The target is the tRNA nuclease CdiA C-terminal domain-containing protein from Adlercreutzia.

Target sequence: MKSKGVIIIEPGVDVWPHEERTAEALAASGMTVRFLRRQEGDHIRTPDVVVDGERWEMKSPQSSDMDKVRKTLRSALGQSRNIIFDSRRIKGVPDFKIERELRKQAEAIRQIRRLVFVNKKREVIDIK

Starting binder, an antibody Fv with heavy chain (HC) and light chain (LC), each numbered sequentially from its own first residue: VH: QVQLQQSGPGLVKPSGTLSLTCAVSGASIISDDYWSWVRQSPGRGLEWIGGISGSGRTSYSPSLKSRVTMSVDQPKNQFSLHLTSVTAADTAVYYCARVESDYLYWGQGTLVTVSS VL: DIQLTQSPSSLSVSVGDRVTITCRASQAIGDELAWYQQKPGKAPKLLLYAASNLESGVPSRFSGSGSGTDFTLTISSLQPEDFATYYCQHSSARWFFGGGTKVEIK

The two are predicted to dock like this:
């Protein structure tokens, strides 16, 4: 059995259920996920996320529209070039379609340094 | 197809404990989903009570947190609600729900009346 | 905390009418809004998700729109089975609900 990673939440950070579910999958794959306080303009406080010492932006969109994937990735780049995309809240679209779109967008958007996909089966997949 | 079947007494005395159980069929409760209780009363509408993961991690409404516990019974594929020190204000229809993709899929509901 | 304000609280309408129900969030919530339909004596049923996506099996006369703080549920031509109470919900955290909109026969 592989050693599991850990989730560390700094005092006063409000982590939402979907953020916790993404972090649980990352930790189960052996990563250390740390939630830090961050100022956020458009959304209820979105904590900074550090995974294995690097800053990442976590996204878990709900829309079933594949055009939203590109929009989500571009929004995430405003915060980090290292992006975690979680499909758990996307209804009615199978992971293979989401993964295909993510690979297409990772190729098209050169500014993305790393892209990790957390799928509906809790698998952690390196896209870029 | 996931189905939720609620059980528990419909009458509870003041200062007693409200206890309800939700049996899950068509899915394993230890899945990565979240399991929730919501109540509905004429005066307060729909009110989220709390939720529990299949592994037992809980989150409770701040207004009810001091009186609420939830639990999972993995062998029976069930989750439960306990609300202590009840008053007439706790009279409501109580729903269990599966939370899938942060959307609620509801059980049939149980009217619980708090009365002497 | 995010508060959801539905309007109107009730509507008296006829079969065939176009019905519009609004939900306003106290803070921007993107498209993280769901709509539920509840008939008397029944549990709420998911109708729309992510503001505008129709749940499977929901008739196409239902539609949703909005982003940010202002959201709308529309029934293009009301049918007898659509008399019910409709609730909006912030579908991301803490599961906050609107106060409901009761759609009644005129």
């Amino acid at each position: 059995m592989k050693s599991k990673g850990v989730i560390i939440i700094e005092p006063g950070v409000d982590v939402w259920p979907h953020e916790e579910r993404t972090a649980e999958a990352l930790a189960a794959s052996g990563m250390t996920v740390r939630f830090l306080r961050r100022q956020e303009g458009d959304h209820i406080r979105t904590p900074d996320v550090v995974v294995d010492g690097e800053r990442w932006e976590m996204k878990s969109p709900q829309s079933s529209d594949m055009d939203k994937v590109r929009k989500t990735l571009r929004s995430a780049l405003g915060q980090s070039r290292n992006i975690i995309f979680d499909s758990r809240r996307i209804k009615g679209v199978p992971d293979f379609k989401i993964e295909r779109e993510l690979r297409k967008q990772a190729e098209a958007i050169r500014q993305i340094r790393r892209l990790v996909f957390v799928n509906k089966k809790r698998e952690v997949i390196d896209i870029k | 197809q996931v189905q939720l079947q609620q059980s528990g007494p419909g009458l509870v005395k003041p200062s007693g404990t409200l206890s309800l159980t939700c049996a899950v069929s068509g899915a394993s409760i230890i899945s990565d989903d979240y399991w929730s209780w919501v109540r509905q009363s004429p005066g307060r509408g729909l009110e989220w009570i709390g939720g529990i993961s299949g592994s037992g991690r809980t989150s409770y409404s701040p207004s009810l947190k001091s009186r609420v516990t939830m639990s999972v019974d993995q062998p029976k594929n069930q989750f439960s609600l306990h609300l202590t020190s009840v008053t007439a204000a706790d009279t409501a229809v109580y729903y269990c729900a599966r939370v899938e993709s942060d959307y609620l899929y509801w059980g049939q509901g149980t009217l619980v009346t708090v009365s002497s | 905390d995010i508060q959801l304000t539905q309007s109107p609280s009730s509507l008296s309408v006829s079969v065939g009418d176009r019905v519009t129900i609004t939900c306003r969030a106290s803070q921007a919530i993107g498209d993280e809004l769901a709509w539920y339909q509840q008939k008397p004596g029944k549990a709420p049923k998911l109708l729309l998700y992510a503001a505008s996506n129709l749940e499977s099996g929901v008739p196409s006369r239902f539609s949703g729109s909005g982003s940010g703080t202002d959201f709308t549920l529309t029934i293009s031509s009301l049918q007898p089975e659509d008399f019910a109470t409709y609730y909006c919900q912030h579908s991301s955290a803490r599961w906050f609900f609107g106060g409901g909109t009761k759609v009644e026969i005129k």

Every structure and binding effect described here is a computed prediction; nothing was measured.

Problem: LC serine 91 to threonine is the first substitution, in CDR-L3. In the baseline, here the starting binder, Ser91 hydrogen-bonds to the target's Gln62 through both its backbone and its side chain. After this change, how well does the binder bind?

Solution: Probably about as well as before, so the baseline stays. Thr91 keeps a hydrogen bond to Gln62, and its backbone now bonds to the target's Arg89. HC Tyr103 also gains a hydrogen bond to Gln62. Threonine retains serine's hydroxyl, which likely explains why so little changes.

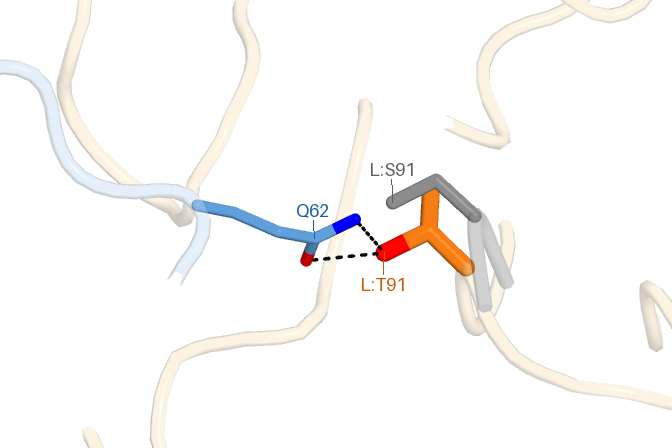
LC serine 91 to threonine, with the old side chain in gray, the new one in orange and the target's Gln62 in blue. Only one of the repeated predictions is pictured each time, with dashes for its possible hydrogen bonds; a bond that most other predictions lack is treated as absent in the text.

Problem: LC aspartate 31, in CDR-L1, forms a salt bridge with the target's Lys68. State how the substitution of aspartate 31 to leucine alters the interaction between binder and target.

Solution: The interaction is predicted to be greatly diminished, and the baseline is kept. The model can't place this variant with confidence, so there are no new contacts to read. The likely reason is charge: leucine is neutral and greasy, and can't pair with a lysine.

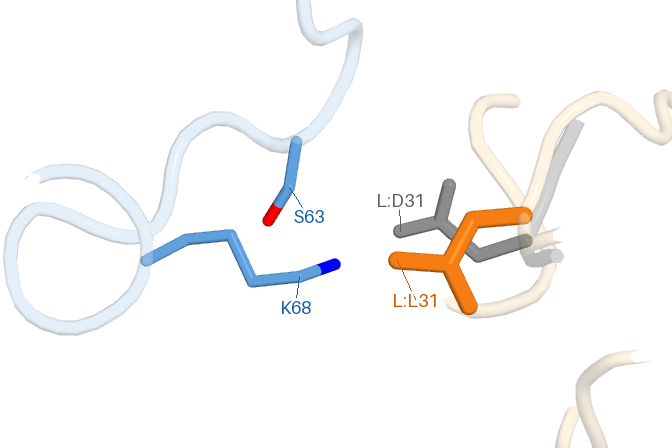
LC aspartate 31 to leucine, laid onto the earlier design's pose, with the target's Ser63 and Lys68.

Problem: HC serine 53, in CDR-H2, makes no steady contact with the target. Would the serine 53 to arginine variant bind less well than the baseline?

Solution: No, it is expected to bind better, and it becomes the new baseline. Arg53 forms salt bridges with the target's Glu20 and Glu24, and HC Asp33 gains one with Arg88. A positive side chain facing two acids probably accounts for much of the gain.

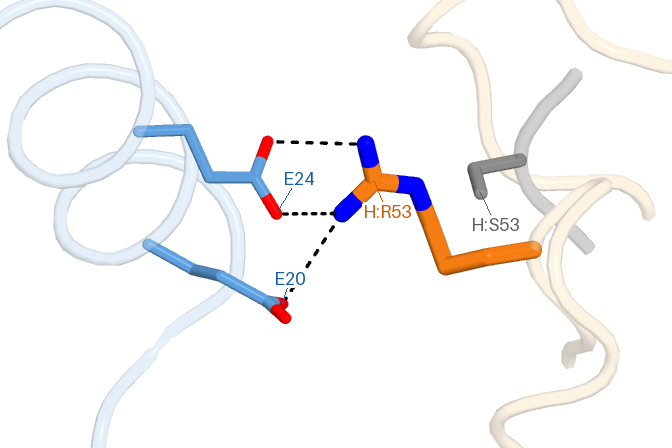
HC serine 53 to arginine, with the target's Glu20 and Glu24.

Problem: HC serine 101, in CDR-H3, has a side chain that hydrogen-bonds to the backbone of the target's Arg88 and rests against Arg89. I'm worried that changing serine 101 to isoleucine might wreck binding. Should I be?

Solution: Yes, binding is predicted to worsen, and the baseline holds. Ile101 still lies against Arg89, but the hydrogen bond to Arg88 is gone. Isoleucine has no polar group in its side chain to replace it, which is the probable cause.

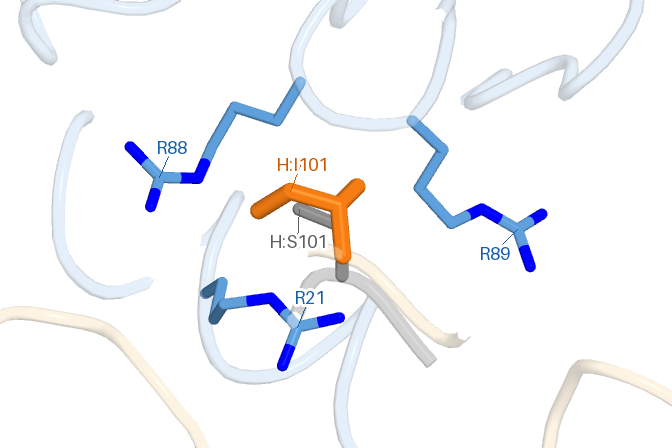
HC serine 101 to isoleucine, with the target's Arg21, Arg88 and Arg89.

Problem: Two substitutions come together: HC serine 101 to aspartate and LC asparagine 53 to phenylalanine. Ser101 makes the contacts just described, while Asn53, in CDR-L2, only grazes the target's Ser63 and Ser64. Could you be kind and say whether the binder now attaches to the target better than before?

Solution: No, it is predicted to attach far less well, so the baseline is unchanged. Neither new residue has a reliable modelled position. An acid near Arg88 and Arg89 might have looked promising on charge alone, and the contacts don't explain the failure. Nor can the blame be divided between the two changes.

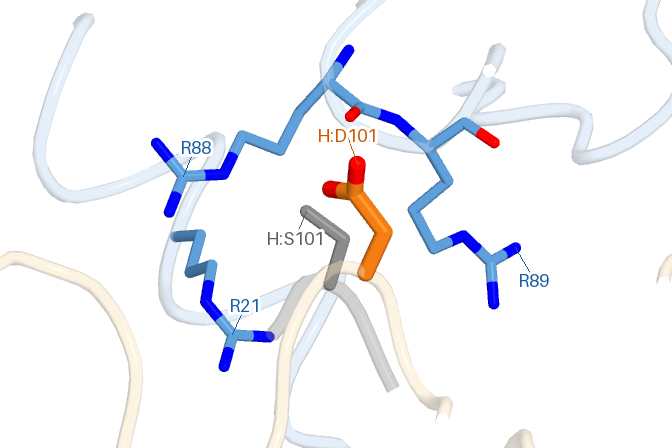
HC serine 101 to aspartate, laid onto the earlier design's pose, with the target's Arg21, Arg88 and Arg89.

Problem: HC tyrosine 34, in CDR-H1, packs against the target's Pro17 and hydrogen-bonds to Glu20. Does tyrosine 34 to tryptophan weaken or strengthen binding to the target?

Solution: Neither; predicted binding holds steady, and so does the baseline. Trp34 makes only slight contact with Pro17 and Glu20. Nearby, HC Asp32 trades its salt bridge with Arg88 for one with Arg21, while HC Asp102 loses its own with Arg21. These gains and losses may roughly cancel.

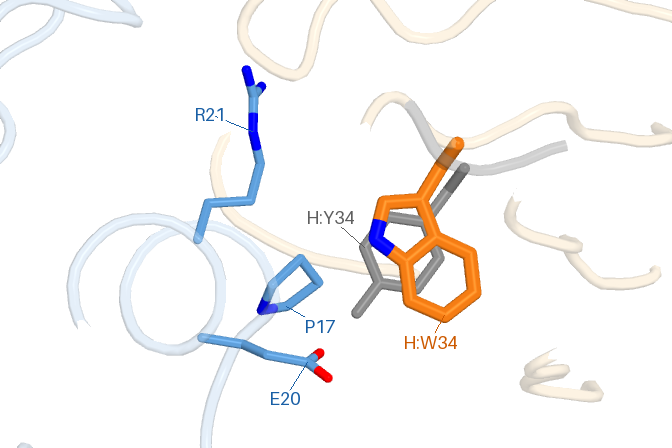
HC tyrosine 34 to tryptophan, with the target's Pro17, Glu20 and Arg21.

Problem: Back to LC serine 91, which holds the target's Gln62 by backbone and side-chain hydrogen bonds. After serine 91 to proline, how well does this binder bind?

Solution: Probably much less well than before; the baseline remains. No trustworthy pose emerges, so the new contacts are unknown. Proline lacks the hydroxyl that serine and threonine share, so it can't make the side-chain hydrogen bond, and this may be part of the trouble.

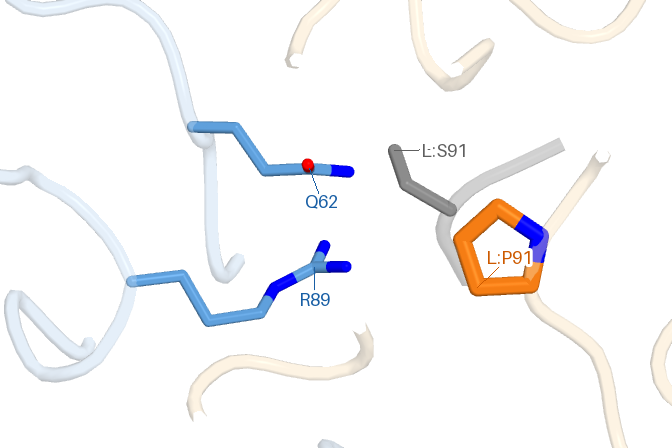
LC serine 91 to proline, with the target's Gln62 and Arg89.

Problem: HC arginine 57, in CDR-H2, forms a salt bridge with the target's Glu20. State how arginine 57 to lysine alters the interaction between binder and target.

Solution: It is predicted to leave the interaction essentially unaltered, and the baseline carries on as it was. Lys57 makes the same salt bridge with Glu20. Both side chains are long and positive, which is probably what matters here.

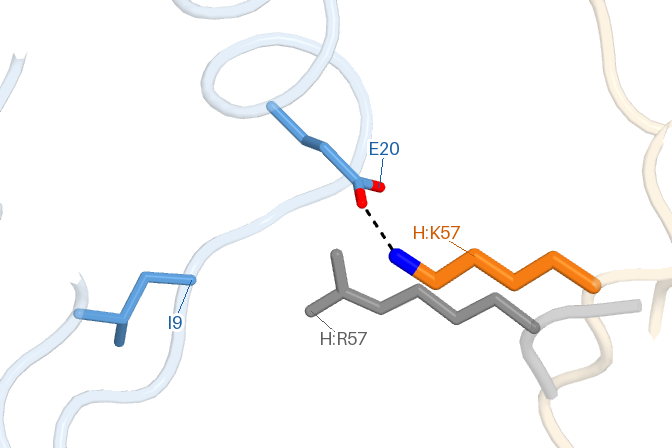
HC arginine 57 to lysine, with the target's Ile9 and Glu20.

Problem: LC tryptophan 95, in CDR-L3, packs against the target's Pro17. Would the tryptophan 95 to tyrosine variant bind the target less well than the baseline?

Solution: No, about as well, according to the prediction, and the baseline is not replaced. Tyr95 has only a faint contact with Pro17. Since losing most of that packing costs so little, the large tryptophan probably contributes little here.

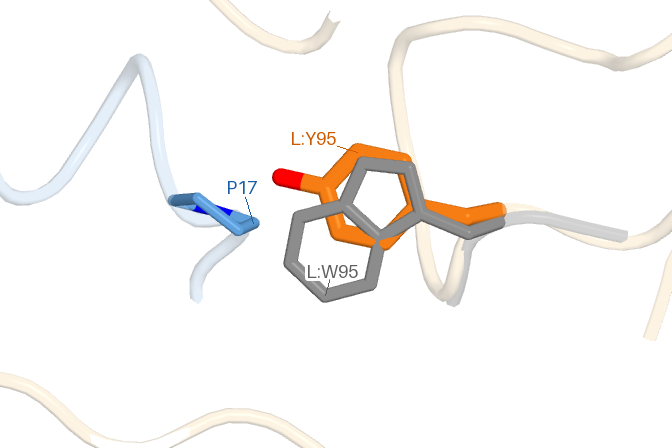
LC tryptophan 95 to tyrosine, with the target's Pro17.

Problem: LC alanine 93, in CDR-L3, packs against the target's Trp16. Might changing alanine 93 to serine wreck binding, and should I worry?

Solution: No, it is predicted to enhance binding, and this design becomes the baseline, now carrying both HC Arg53 and LC Ser93. The listed contact is the same as before, with Ser93 against Trp16, so the contacts don't explain the improvement.

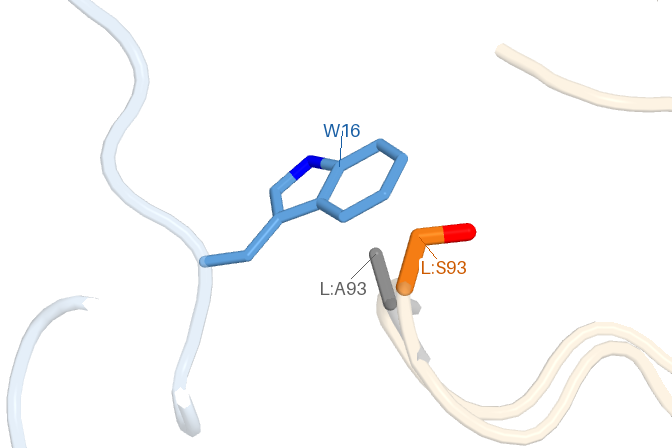
LC alanine 93 to serine, with the target's Trp16.

Problem: HC tyrosine 105, in CDR-H3, hydrogen-bonds to the target's Lys91. Could you say whether, after tyrosine 105 to valine, the binder attaches to the target better than before?

Solution: No, it is expected to attach less well, and the baseline stands. Val105 has no steady contact with the target. LC Asn53 gains a hydrogen bond to Asp65, but this evidently doesn't make up the loss. Valine's side chain is nonpolar and can't hydrogen-bond to the lysine, a likely reason for the decline.

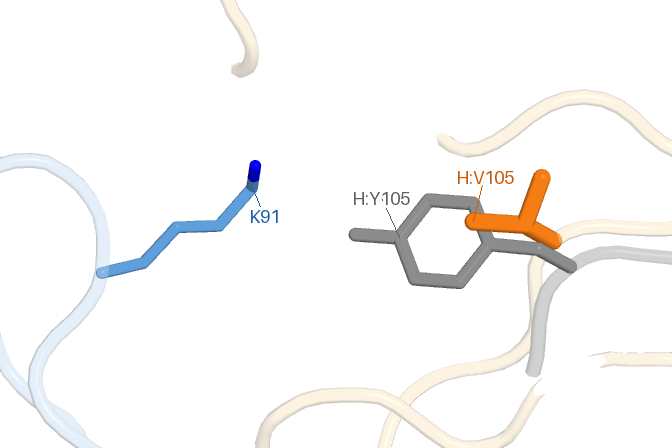
HC tyrosine 105 to valine, with the target's Lys91.

Problem: This design pairs HC arginine 53 to serine with LC aspartate 31 to tyrosine. Arg53 forms salt bridges with the target's Glu20 and Glu24, though it also sits near the like-charged Arg21; Asp31 forms a salt bridge with Lys68. Do the two substitutions weaken or strengthen binding?

Solution: They weaken it, by a wide margin in the prediction, and the baseline is retained. Neither new residue can be placed confidently. Both swaps remove a charge that had an opposite partner on the target, which probably hurts, but this design can't show how much each one costs.

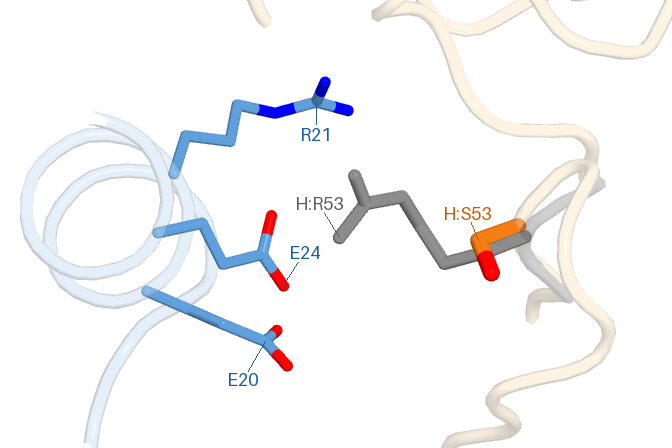
HC arginine 53 to serine, laid onto the earlier design's pose, with the target's Glu20, Arg21 and Glu24.

Problem: HC aspartate 32 to asparagine is combined with HC arginine 57 to lysine. Asp32, in CDR-H1, makes a backbone hydrogen bond to the target's Arg21 and a salt bridge with Arg88. Arg57 packs on Glu20 and forms salt bridges with Glu20 and Glu24. After both changes, how well does the binder bind?

Solution: Probably less well than before, so the baseline isn't updated. Asn32 only brushes Arg21 and Arg122, Lys57 keeps the salt bridge with Glu20 but not Glu24, and LC Ser91 loses its backbone hydrogen bond to Arg89. Arginine 57 to lysine was close to neutral alone on an earlier baseline, so the loss of Asp32's negative charge is the likelier culprit, though not a proven one.

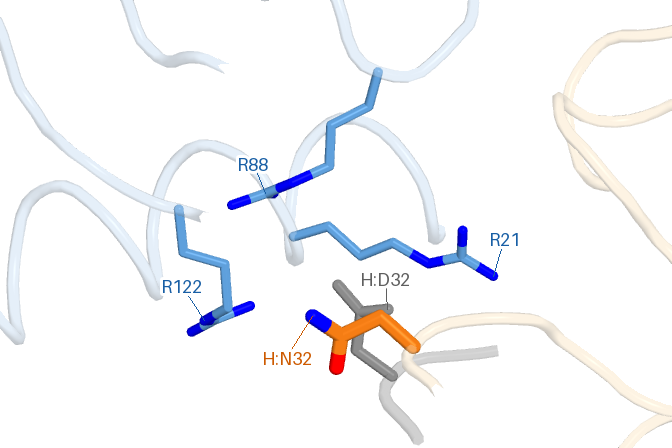
HC aspartate 32 to asparagine, with the target's Arg21, Arg88 and Arg122.

Problem: HC arginine 53 to serine now appears by itself. As before, Arg53 pairs with the target's Glu20 and Glu24 and lies near Arg21. State how this substitution alters the interaction.

Solution: The interaction is predicted to be greatly diminished, and the baseline survives. Ser53 makes no steady contact with the target. HC Tyr103 also loses its hydrogen bond to Gln62, and LC Ser91 its backbone hydrogen bond to Arg89. Losing the positive charge opposite two glutamates is the probable cause, and any relief from Arg21 doesn't compensate.

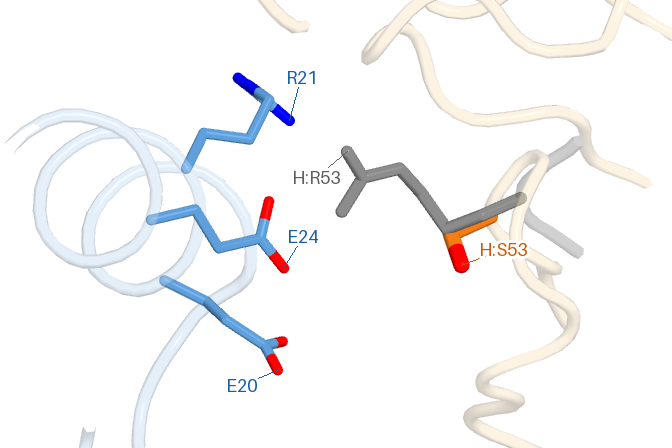
HC arginine 53 to serine, with the target's Glu20, Arg21 and Glu24.

Problem: HC aspartate 32 to serine is joined by HC aspartate 102 to threonine. Asp32 makes a backbone hydrogen bond to the target's Arg21 and a salt bridge with Arg88; Asp102, in CDR-H3, packs on Arg89 and forms a salt bridge with it. Would this variant bind less well than the baseline?

Solution: Yes, far less well by prediction, and the baseline stays put. Ser32 merely skims Arg21, while Thr102 rests against Gln62 and Arg89 without a salt bridge. Elsewhere, HC Arg53 loses its salt bridge with Glu20, and HC Ser101 its packing on Arg89. Removing two negative charges from an arginine-rich area is a likely reason, but the two effects can't be separated.

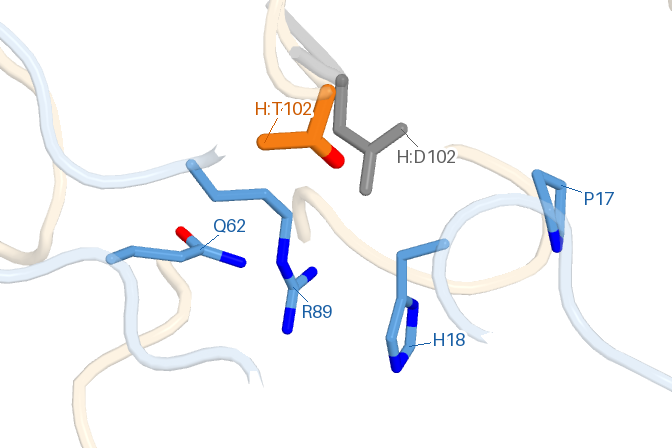
HC aspartate 102 to threonine, with the target's Pro17, His18, Gln62 and Arg89.

Problem: HC tyrosine 105 to asparagine comes with LC serine 91 to glycine. Tyr105 hydrogen-bonds to the target's Lys91; Ser91 bonds to Gln62 through backbone and side chain, and to Arg89 through its backbone. I'm worried this pair might wreck binding. Should I be?

Solution: Yes, binding is predicted to worsen severely, and the baseline is left alone. Neither residue has a dependable pose. Glycine has no side chain to hydrogen-bond with Gln62, which may contribute, but the share owed to each substitution is unknown.

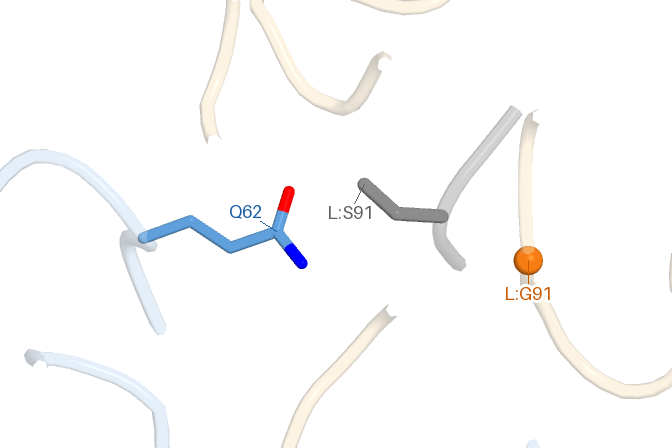
LC serine 91 to glycine, laid onto the earlier design's pose, with the target's Gln62.

Problem: LC glycine 30 to aspartate is paired with LC tryptophan 95 to isoleucine. Gly30, in CDR-L1, has no steady contact with the target, and Trp95 packs on Pro17. Could you say whether the binder now attaches to the target better than before?

Solution: Yes, it is predicted to attach better, and it becomes the baseline. Asp30 forms a salt bridge with Lys68, while Ile95 has no steady contact. HC Ser101 gains a backbone hydrogen bond to Gln62, and LC Ser93 one to Asp14. Against that, HC Asp102 loses its packing on Arg89, LC His90 its packing on Trp16, and LC Ser91 its backbone hydrogen bond to Gln62. The new negative charge facing a lysine plausibly helps, but the pair was not tested apart.

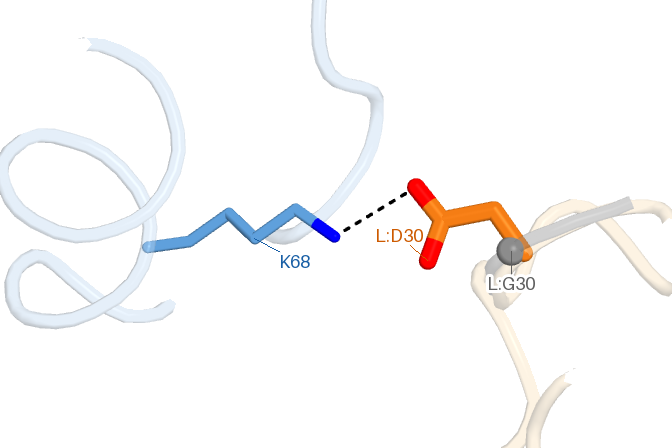
LC glycine 30 to aspartate, with the target's Lys68.

That last design is the overall best, predicted to bind far better than the starting binder. It carries HC Arg53 and LC Asp30, Ser93 and Ile95.

Final binder sequence: VH: QVQLQQSGPGLVKPSGTLSLTCAVSGASIISDDYWSWVRQSPGRGLEWIGGIRGSGRTSYSPSLKSRVTMSVDQPKNQFSLHLTSVTAADTAVYYCARVESDYLYWGQGTLVTVSS VL: DIQLTQSPSSLSVSVGDRVTITCRASQAIDDELAWYQQKPGKAPKLLLYAASNLESGVPSRFSGSGSGTDFTLTISSLQPEDFATYYCQHSSSRIFFGGGTKVEIK

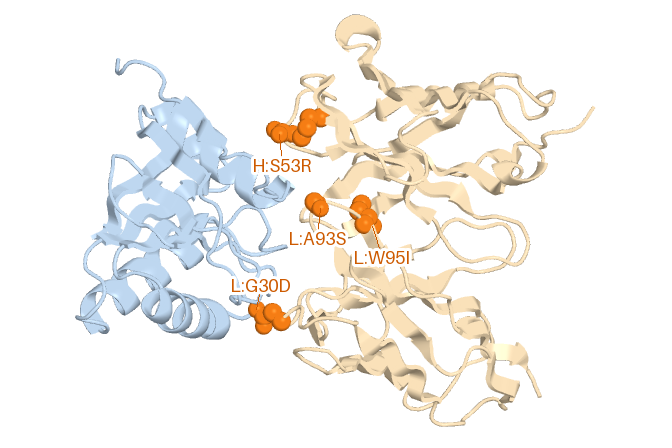
The whole final complex, target in pale blue and binder in pale orange, with the side chains that differ from the start as orange spheres.

What does this target want from a binder? The predictions favor matching its charges. Glu20 and Glu24 call for positive side chains: arginine at HC 53 is strongly supported, and HC 57 seems to accept arginine or lysine. Lys68 calls for acids in CDR-L1, where aspartate at LC 31 matters and a second at LC 30 probably helps. The arginines at 21, 88, 89 and 122 suit aspartates at HC 32 and 102, though those two positions were changed only alongside others.

Hydrogen bonding matters too. The predictions favor serine at HC 101, tyrosine at HC 105 for Lys91, and a small hydroxyl residue, serine or threonine, at LC 91 for Gln62. Serine at LC 93 is also favored, for reasons that remain unclear. HC 34 and LC 95 look more tolerant of change.

What to avoid is neutralizing a charge that already has an opposite partner, putting a greasy side chain where a hydrogen bond is needed, and placing proline at LC 91. An extra acid near arginines isn't automatically welcome either, as the failed pair that included aspartate at HC 101 suggests.